# Reshaping a minibinder against an Imm1 family immunity protein

A lone histidine sits among the aromatic, greasy and acidic side chains of this binding site, able both to pack against a partner and to hydrogen-bond with it. It belongs to our target, an Imm1 family immunity protein from Actinokineospora, possibly represented here by just one domain.

Target sequence: MTRLSVYYTAEPEDGLVLADEAAVREFVERLRLDSVAYGVGLMSLWYVDGDVATPEFGVGVNGGVGVLSYSGREWPGLWASHDGTASTSAVLDYDHMGSAVEVLANSQIPYPAVLEAAVGFFRSRGDRPASVRWQREGAD

Starting binder, 85 residues: NPKIKRFLIMFNYLFRKYSFKFEDSDDKDEVLDEFIEKIKELYERFFGDDEDFLKSKDGEYIEEFFNREFLKEMFKEYKEIFFER

Predicted starting complex, target first:
Amino acid sequence: MTRLSVYYTAEPEDGLVLADEAAVREFVERLRLDSVAYGVGLMSLWYVDGDVATPEFGVGVNGGVGVLSYSGREWPGLWASHDGTASTSAVLDYDHMGSAVEVLANSQIPYPAVLEAAVGFFRSRGDRPASVRWQREGAD
Amino acid sequence: NPKIKRFLIMFNYLFRKYSFKFEDSDDKDEVLDEFIEKIKELYERFFGDDEDFLKSKDGEYIEEFFNREFLKEMFKEYKEIFFER
Repeated sequence: MTRLSVYYTAEPEDGLVLADEAAVREFVERLRLDSVAYGVGLMSLWYVDGDVATPEFGVGVNGGVGVLSYSGREWPGLWASHDGTASTSAVLDYDHMGSAVEVLANSQIPYPAVLEAAVGFFRSRGDRPASVRWQREGAD
Repeated sequence: NPKIKRFLIMFNYLFRKYSFKFEDSDDKDEVLDEFIEKIKELYERFFGDDEDFLKSKDGEYIEEFFNREFLKEMFKEYKEIFFER
């Protein structure tokens, strides 16, 4: 039975536990609603079965778009979602626990794809979601 | 201490991002300095108004992570672990 530990804000103290697919969907939608309410992209970090080291899955949402990151398992390095463009890389700021974090500008994908990927991460118990394109950060 | 755990989660996330930036940079010292500044900012945000913590064993332990030569070696070892195959 998969249990995800998700760190998004300073509360709750030990992070959120997502233990079924409905909880995953509800959290990602809450993240979207909060991003609209605060007017900023919001980042969260997801871990499997209480292991806060690996794999590490980032889920960020900013209204109708969002970003993903992944490290661990069969995927050495740090990976970001990819919108399919060949444009020069620039960065955007998302907020994570009150701190600005840089994400690649071309890593933003539609919200439904973010949600599908998050569900995929849960269903696979932590594999890198296959439903989106990925690029390696720092390869360039 | 849940605040410490959250700090370390953010630290590890930033460490990963900066280790790749360090690998790719022409000026590795600048990247390292930038990371140290970011981590000090984060530390101040989490613990800056908590004098008891800052004087505690936990505070002293976390401050050891700000050592420049230690972090430089960790960036090199991270590359060897994840990219040298």

Every structure below, and every gain, loss or tie, is computed rather than measured. Each round mutates the incumbent, the best binder so far, and is judged against it.

## Round 1: Lys17→Glu/Asp24→Leu

Q: What do Lys17→Glu/Asp24→Leu do in the binder's first helix?

A: The calculation disfavors them. Lys17 had packed against target Leu78, hydrogen-bonded to the Glu102 backbone and formed a salt bridge with Glu137, while Asp24 rested on target Gly138. The mutant has no reliable pose. Reversing a charge beside glutamates is a plausible cause, though Leu24 may contribute.

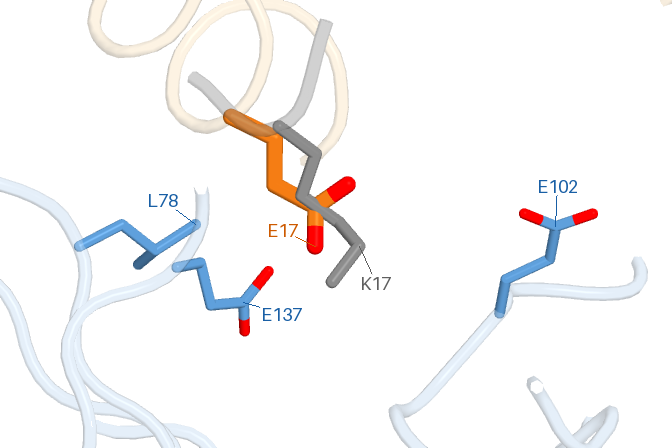
Lys17→Glu beside target Leu78, Glu102 and Glu137, with the old side chain gray, the new one orange and target residues blue. Here and below, any dashes link polar atoms that lie close in one sampled model; only those that persist from model to model count as bonds in the text.

## Round 2: Lys21→Arg/Phe82→Leu

Q: How do Lys21→Arg/Phe82→Leu, in the first and fifth helices, compare?

A: Predicted binding is essentially unchanged. The old residues only graze target Glu102 and Pro76, respectively, and neither replacement makes a lasting contact. The starting design stays.

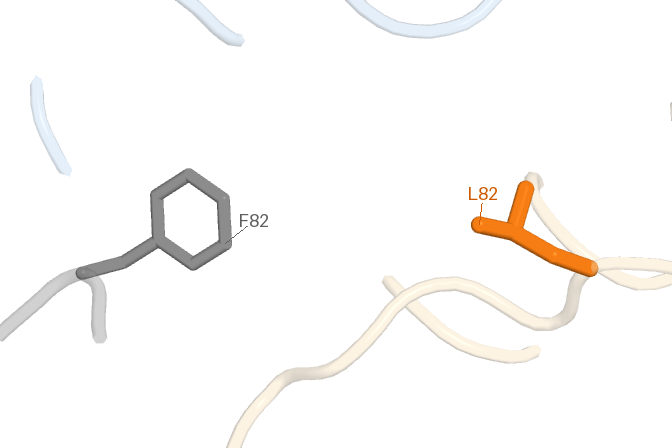
Phe82→Leu, with the old binder laid onto the new pose and no target residue close enough to draw.

## Round 3: Met10→Ser

Q: What happens with Met10→Ser, facing the target's histidine?

A: The modelled interaction gets stronger. Met10 packed against target His96, whereas Ser10 hydrogen-bonds to it. Binder Tyr13 also gains packing with target Met43 and His96, although Arg6 loses some loop contacts. A small hydroxyl probably suits the histidine while leaving room for the tyrosine. Ser10 is carried forward.

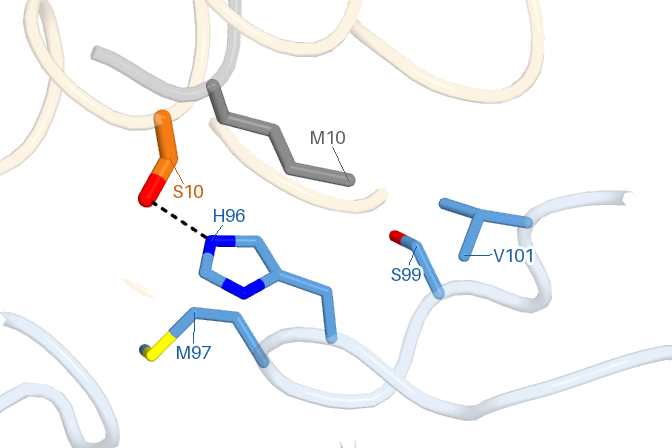
Met10→Ser with target His96, Met97, Ser99 and Val101.

## Round 4: Glu34→Met

Q: Does Glu34→Met, in the second helix, matter?

A: The calculation is indifferent. Glu34 lies near the like-charged target Glu102, and Met34 removes that pairing without making a steady contact. Any repulsion apparently costs little, and Glu34 stays.

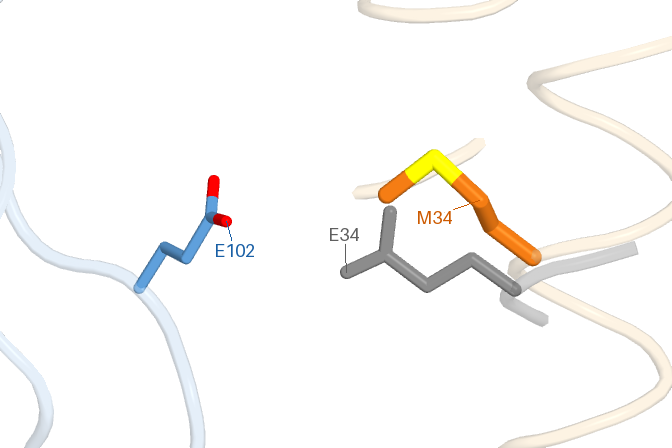
Glu34→Met near target Glu102.

## Round 5: Ile9→Phe/Tyr13→Met/Arg85→Thr

Q: What comes of Ile9→Phe/Tyr13→Met/Arg85→Thr?

A: Binding is predicted to weaken sharply, and the pose becomes uncertain. Ile9 had nestled against target Tyr7, Tyr47 and Val52, and Tyr13 against target Met43, Leu45, Glu56 and His96. Terminal Arg85 hardly reached the target. Crowding at position 9 or losing the ring at 13 could each be responsible.

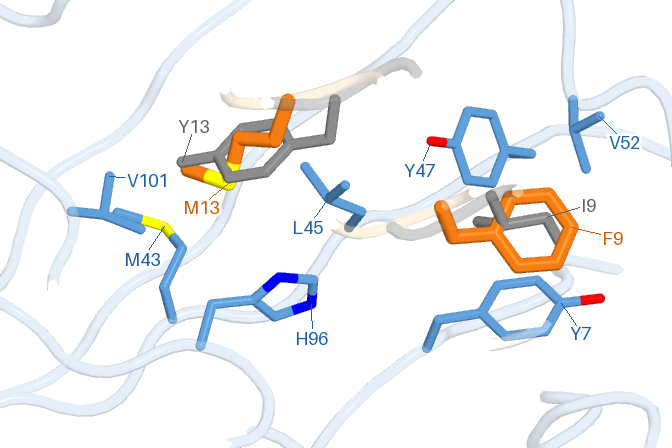
Tyr13→Met and Ile9→Phe among target Tyr7, Met43, Leu45, Tyr47, Val52, His96 and Val101.

## Round 6: Tyr13→Lys/Glu34→Tyr

Q: And Tyr13→Lys/Glu34→Tyr?

A: This pair is heavily disfavored by the calculation, with no dependable pose. Position 34 has already tolerated methionine, so suspicion falls on Lys13. A flexible, charged chain seems a poor substitute for a ring lying against target Met43 and Leu45.

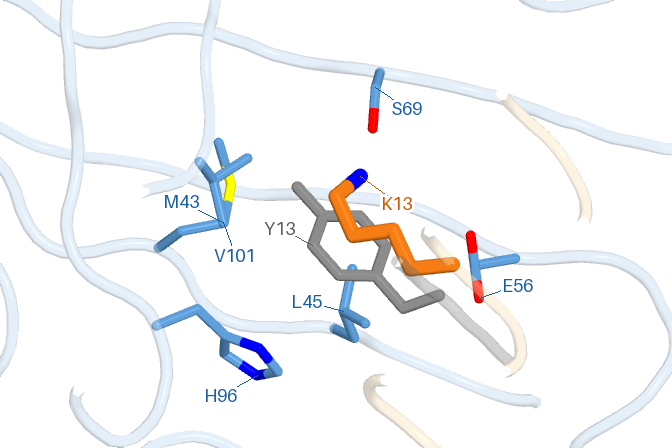
Tyr13→Lys with target Met43, Leu45, Glu56, Ser69, His96 and Val101.

## Round 7: Ile9→Val/Phe20→Tyr

Q: How does the first helix respond to Ile9→Val/Phe20→Tyr?

A: Predicted binding strengthens. Val9 keeps the packing against target Tyr7, Tyr47 and Val52, and Tyr20 keeps that against target Gly77 and Leu78. Binder Arg16 adds packing with target Ser71, and Arg6 with target Ala10. The helix may seat better, but the contacts cannot say which mutation helps. Both join the incumbent.

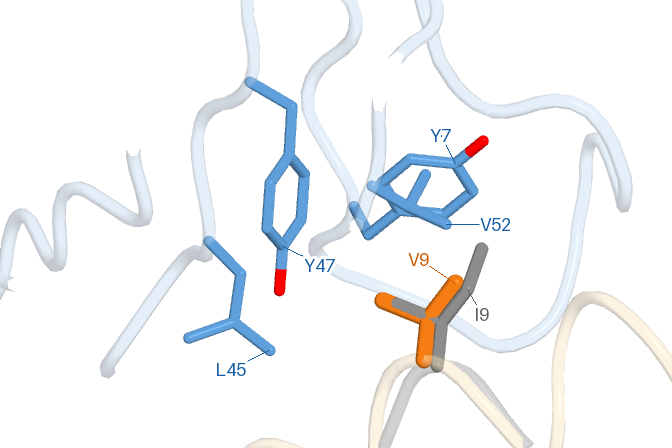
Ile9→Val with target Tyr7, Leu45, Tyr47 and Val52.

## Round 8: Arg6→His/Lys79→Tyr/Arg85→Asn

Q: Where do Arg6→His/Lys79→Tyr/Arg85→Asn leave the binder?

A: With a weaker modelled interaction. In the first helix, His6 keeps arginine's contacts with target Tyr7 and the Thr9 backbone and bonds to the Glu13 backbone, but gives up packing on Ala10, Glu13 and Met97. Tyr79 stays off the target, and Asn85 merely brushes target Pro76. No one mutation can be blamed, and all are dropped.

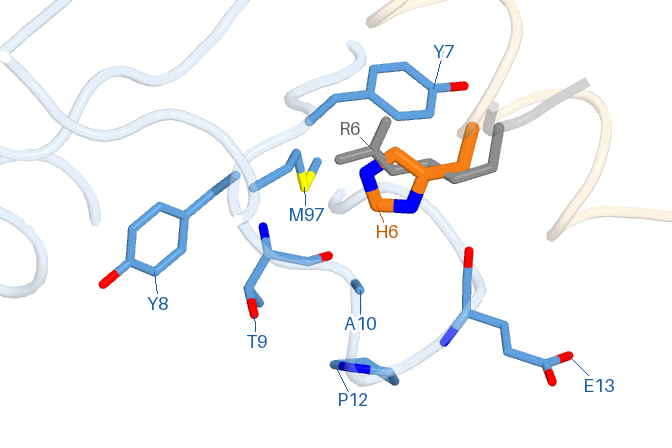
Arg6→His beside target Tyr7, Tyr8, Thr9, Ala10, Pro12, Glu13 and Met97.

## Round 9: Arg6→His/Ser25→Thr/Arg45→Asn

Q: What about Arg6→His/Ser25→Thr/Arg45→Asn?

A: The calculation favors this combination. His6 now packs against target Tyr7, Thr9 and Met97, while Thr25, in a loop, makes no steady contact. In the second helix, Asn45 keeps arginine's bond to the target Met97 backbone and adds bonds to the Gly98 backbone and Ser99. Binder Glu41 also engages target Ser99, and Lys5 pairs with target Asp14.

Because His6 appears in both a loss and a gain, the short amide fitting this target turn is the likelier explanation, though it is never tested alone. All three mutations are kept.

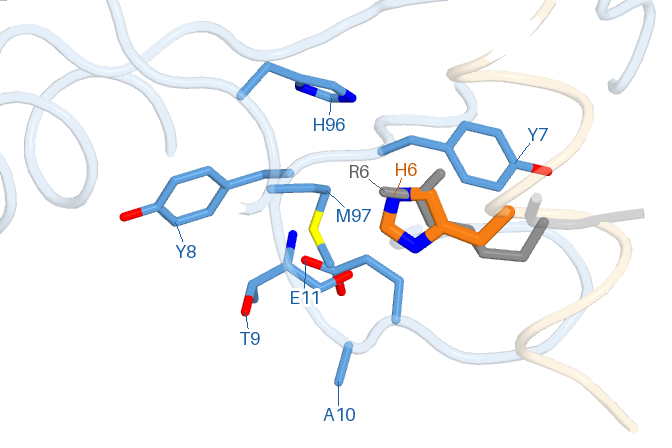
Arg6→His beside target Tyr7, Tyr8, Thr9, Ala10, Glu11, His96 and Met97.

## Round 10: Ile81→Phe

Q: What does Ile81→Phe do in the fifth helix?

A: It leaves predicted binding about level. Neither side chain holds a contact with the target, and the incumbent stands.

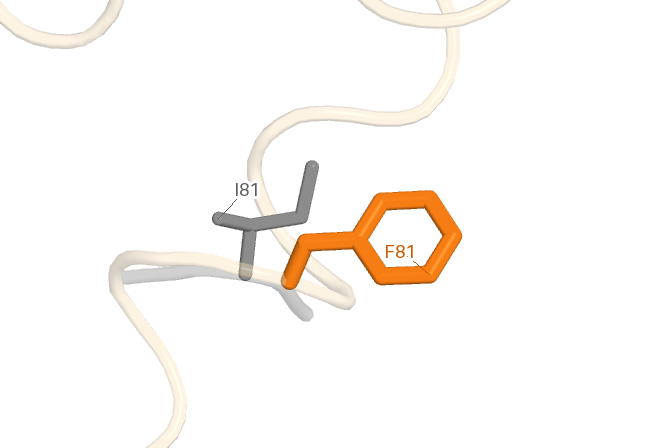
Ile81→Phe, with no target residue near enough to draw.

## Round 11: Pro2→Lys/Tyr20→Ile

Q: Do Pro2→Lys/Tyr20→Ile shift the balance?

A: The modelled interaction holds steady. Near the binder's N-terminus, Lys2 adds target Asp14 to proline's contact with Glu13. Ile20 trades target Gly77 for Glu137 but keeps Leu78, suggesting that a ring is optional here. Neither is adopted.

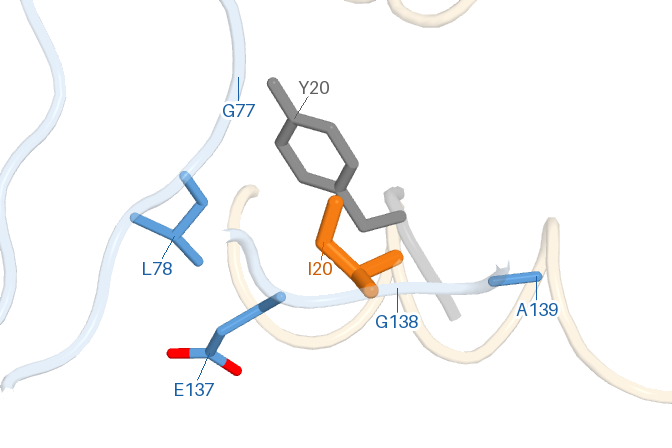
Tyr20→Ile with target Gly77, Leu78, Glu137, Gly138 and Ala139.

## Round 12: Ser10→Asp/Leu42→Met

Q: How do Ser10→Asp/Leu42→Met fare?

A: They are predicted to weaken binding greatly. Asp10 still hydrogen-bonds to target His96, and Met42, like the leucine, only skims the target. But binder Tyr13 loses target Met43, and binder Arg16 and Glu41 lose their bonds to target Ser71 and Ser99. Burying a carboxylate may unsettle the interface, though Met42 could share the blame.

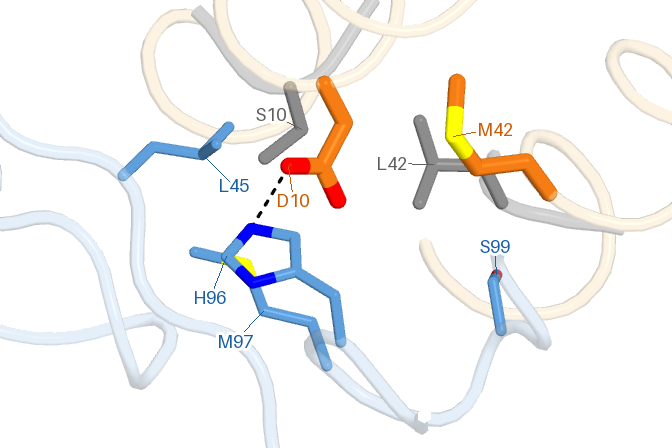
Ser10→Asp and Leu42→Met with target Leu45, His96, Met97 and Ser99.

## Round 13: Lys3→Leu/Ile81→Phe

Q: What follows from Lys3→Leu/Ile81→Phe?

A: The modelled interaction grows stronger. Lys3 had no steady partner, whereas Leu3, at the start of the first helix, packs on target Ala10. Nearby, binder Pro2 forms a backbone hydrogen bond with target Glu13, and Lys5 packs on target Val52. Phe81 still makes no contact and was neutral alone, so the gain probably comes from leucine's nonpolar grip on the loop. Both are carried forward.

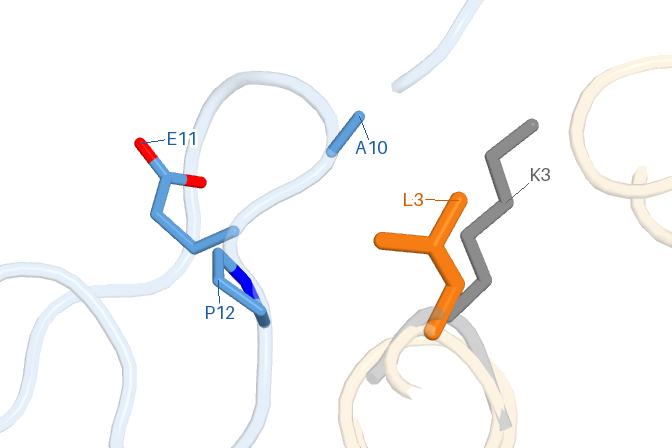
Lys3→Leu with target Ala10, Glu11 and Pro12.

## Round 14: Lys17→Arg/Phe66→Met

Q: What is the effect of Lys17→Arg/Phe66→Met?

A: The calculation strongly disfavors them. Arg17 keeps target Leu78 but loses lysine's hold on Val101, the Glu102 backbone and Glu137. Position 66, in the fourth helix, has no steady target contact either way, although changing it could disturb the binder's fold.

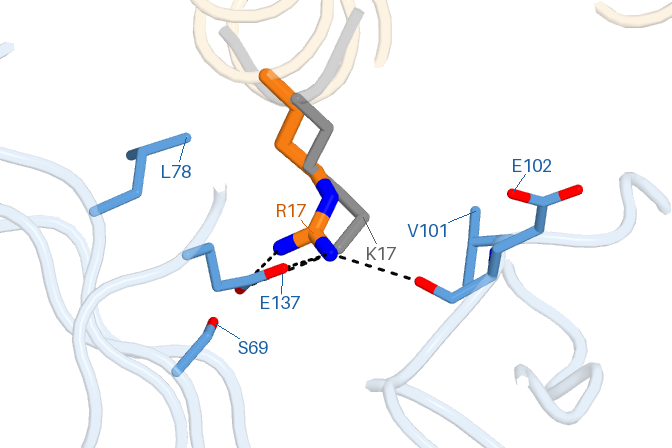
Lys17→Arg with target Ser69, Leu78, Val101, Glu102 and Glu137.

## Round 15: Lys17→Arg/Lys21→Arg/Phe66→Met

Q: And the trio Lys17→Arg/Lys21→Arg/Phe66→Met?

A: Predicted binding again falls far below the incumbent's. Arg17 now forms salt bridges with target Glu56 and Glu137 and bonds to Ser69, yet still misses Val101 and the Glu102 backbone. Arg21 loses the salt bridge that Lys21 by now makes with target Glu102. Lysine's particular fit may matter beyond its charge, but Met66 clouds both arginine rounds.

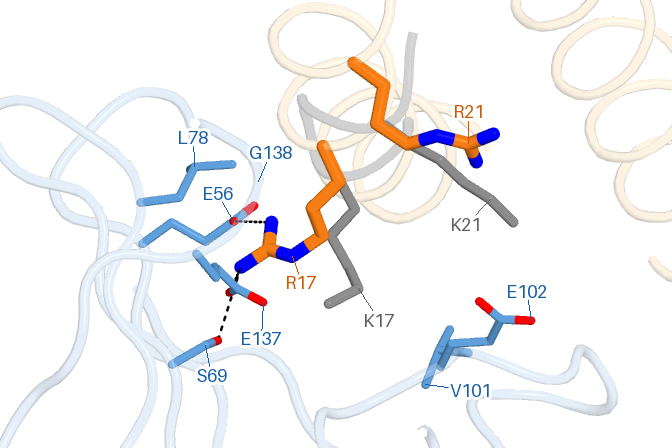
Lys17→Arg and Lys21→Arg with target Glu56, Ser69, Leu78, Val101, Glu102, Glu137 and Gly138.

## Round 16: Ser10→Phe/Phe66→Met

Q: What do Ser10→Phe/Phe66→Met bring?

A: The modelled interaction gets weaker. Phe10 exchanges the hydrogen bond to target His96 for packing against His96, Ser99 and Val101. Like the original methionine, it may be too bulky, although Met66, still off the interface, could also contribute.

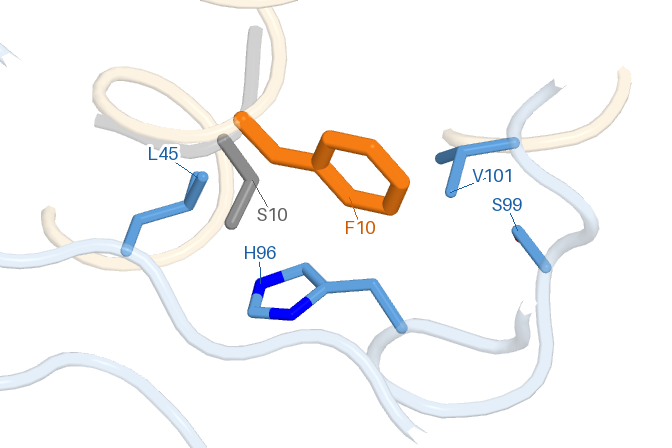
Ser10→Phe with target Leu45, His96, Ser99 and Val101.

## Round 17: Lys5→Glu

Q: What does Lys5→Glu do in the first helix?

A: It is predicted to weaken binding. Lys5 packed on target Glu13 and Val52 and formed a salt bridge with Asp14. Glu5 instead hydrogen-bonds to target Tyr7, and binder Pro2, Leu3 and His6 lose loop contacts. The acidic loop probably repels the new charge, and Lys5 stays.

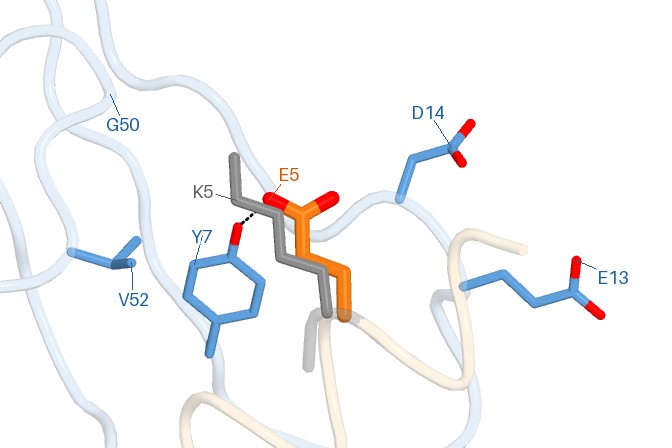
Lys5→Glu with target Tyr7, Glu13, Asp14, Gly50 and Val52.

## The final design

The best design comes from round 13 and carries Lys3→Leu/Arg6→His/Ile9→Val/Met10→Ser/Phe20→Tyr/Ser25→Thr/Arg45→Asn/Ile81→Phe. Its interface is confidently modelled, and its predicted binding is far stronger than the starting design's.

Final sequence: NPLIKHFLVSFNYLFRKYSYKFEDTDDKDEVLDEFIEKIKELYENFFGDDEDFLKSKDGEYIEEFFNREFLKEMFKEYKEFFFER

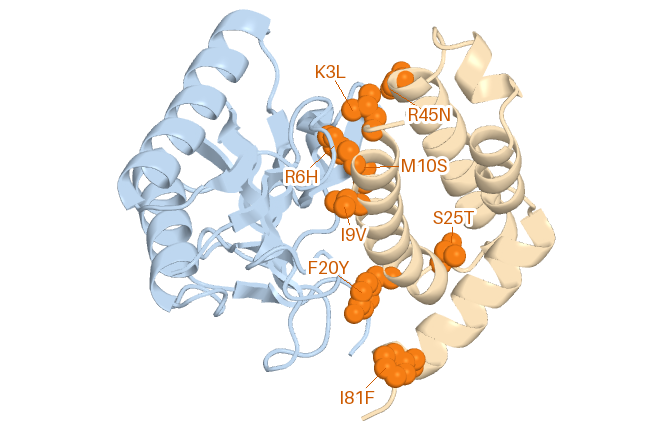
The final complex, target pale blue and binder pale orange, with side chains that differ from the start as orange spheres.

## What this target wants

The predictions favor an interface carried by the binder's first helix. At its center are a compact hydrophobic residue at position 9 against target Tyr7, Tyr47 and Val52, a small neutral hydroxyl at 10 for target His96, and tyrosine at 13 over target Met43 and Leu45.

Positive charges flank that center: binder Lys5, Arg16 and Lys17 meet target Asp14, Glu56 and Glu137, respectively. Leucine at 3 suits target Ala10, and position 20 accepts several hydrophobic shapes against target Leu78. From the second helix, asparagine at 45 appears to suit the target's Met97 to Ser99 turn.

The calculations argue against an acid at binder position 5 and bulk at 10. Less certainly, because these mutations came with others, they discourage an acid at 10, a ring at 9, replacing Tyr13 or Lys17, and methionine at 66.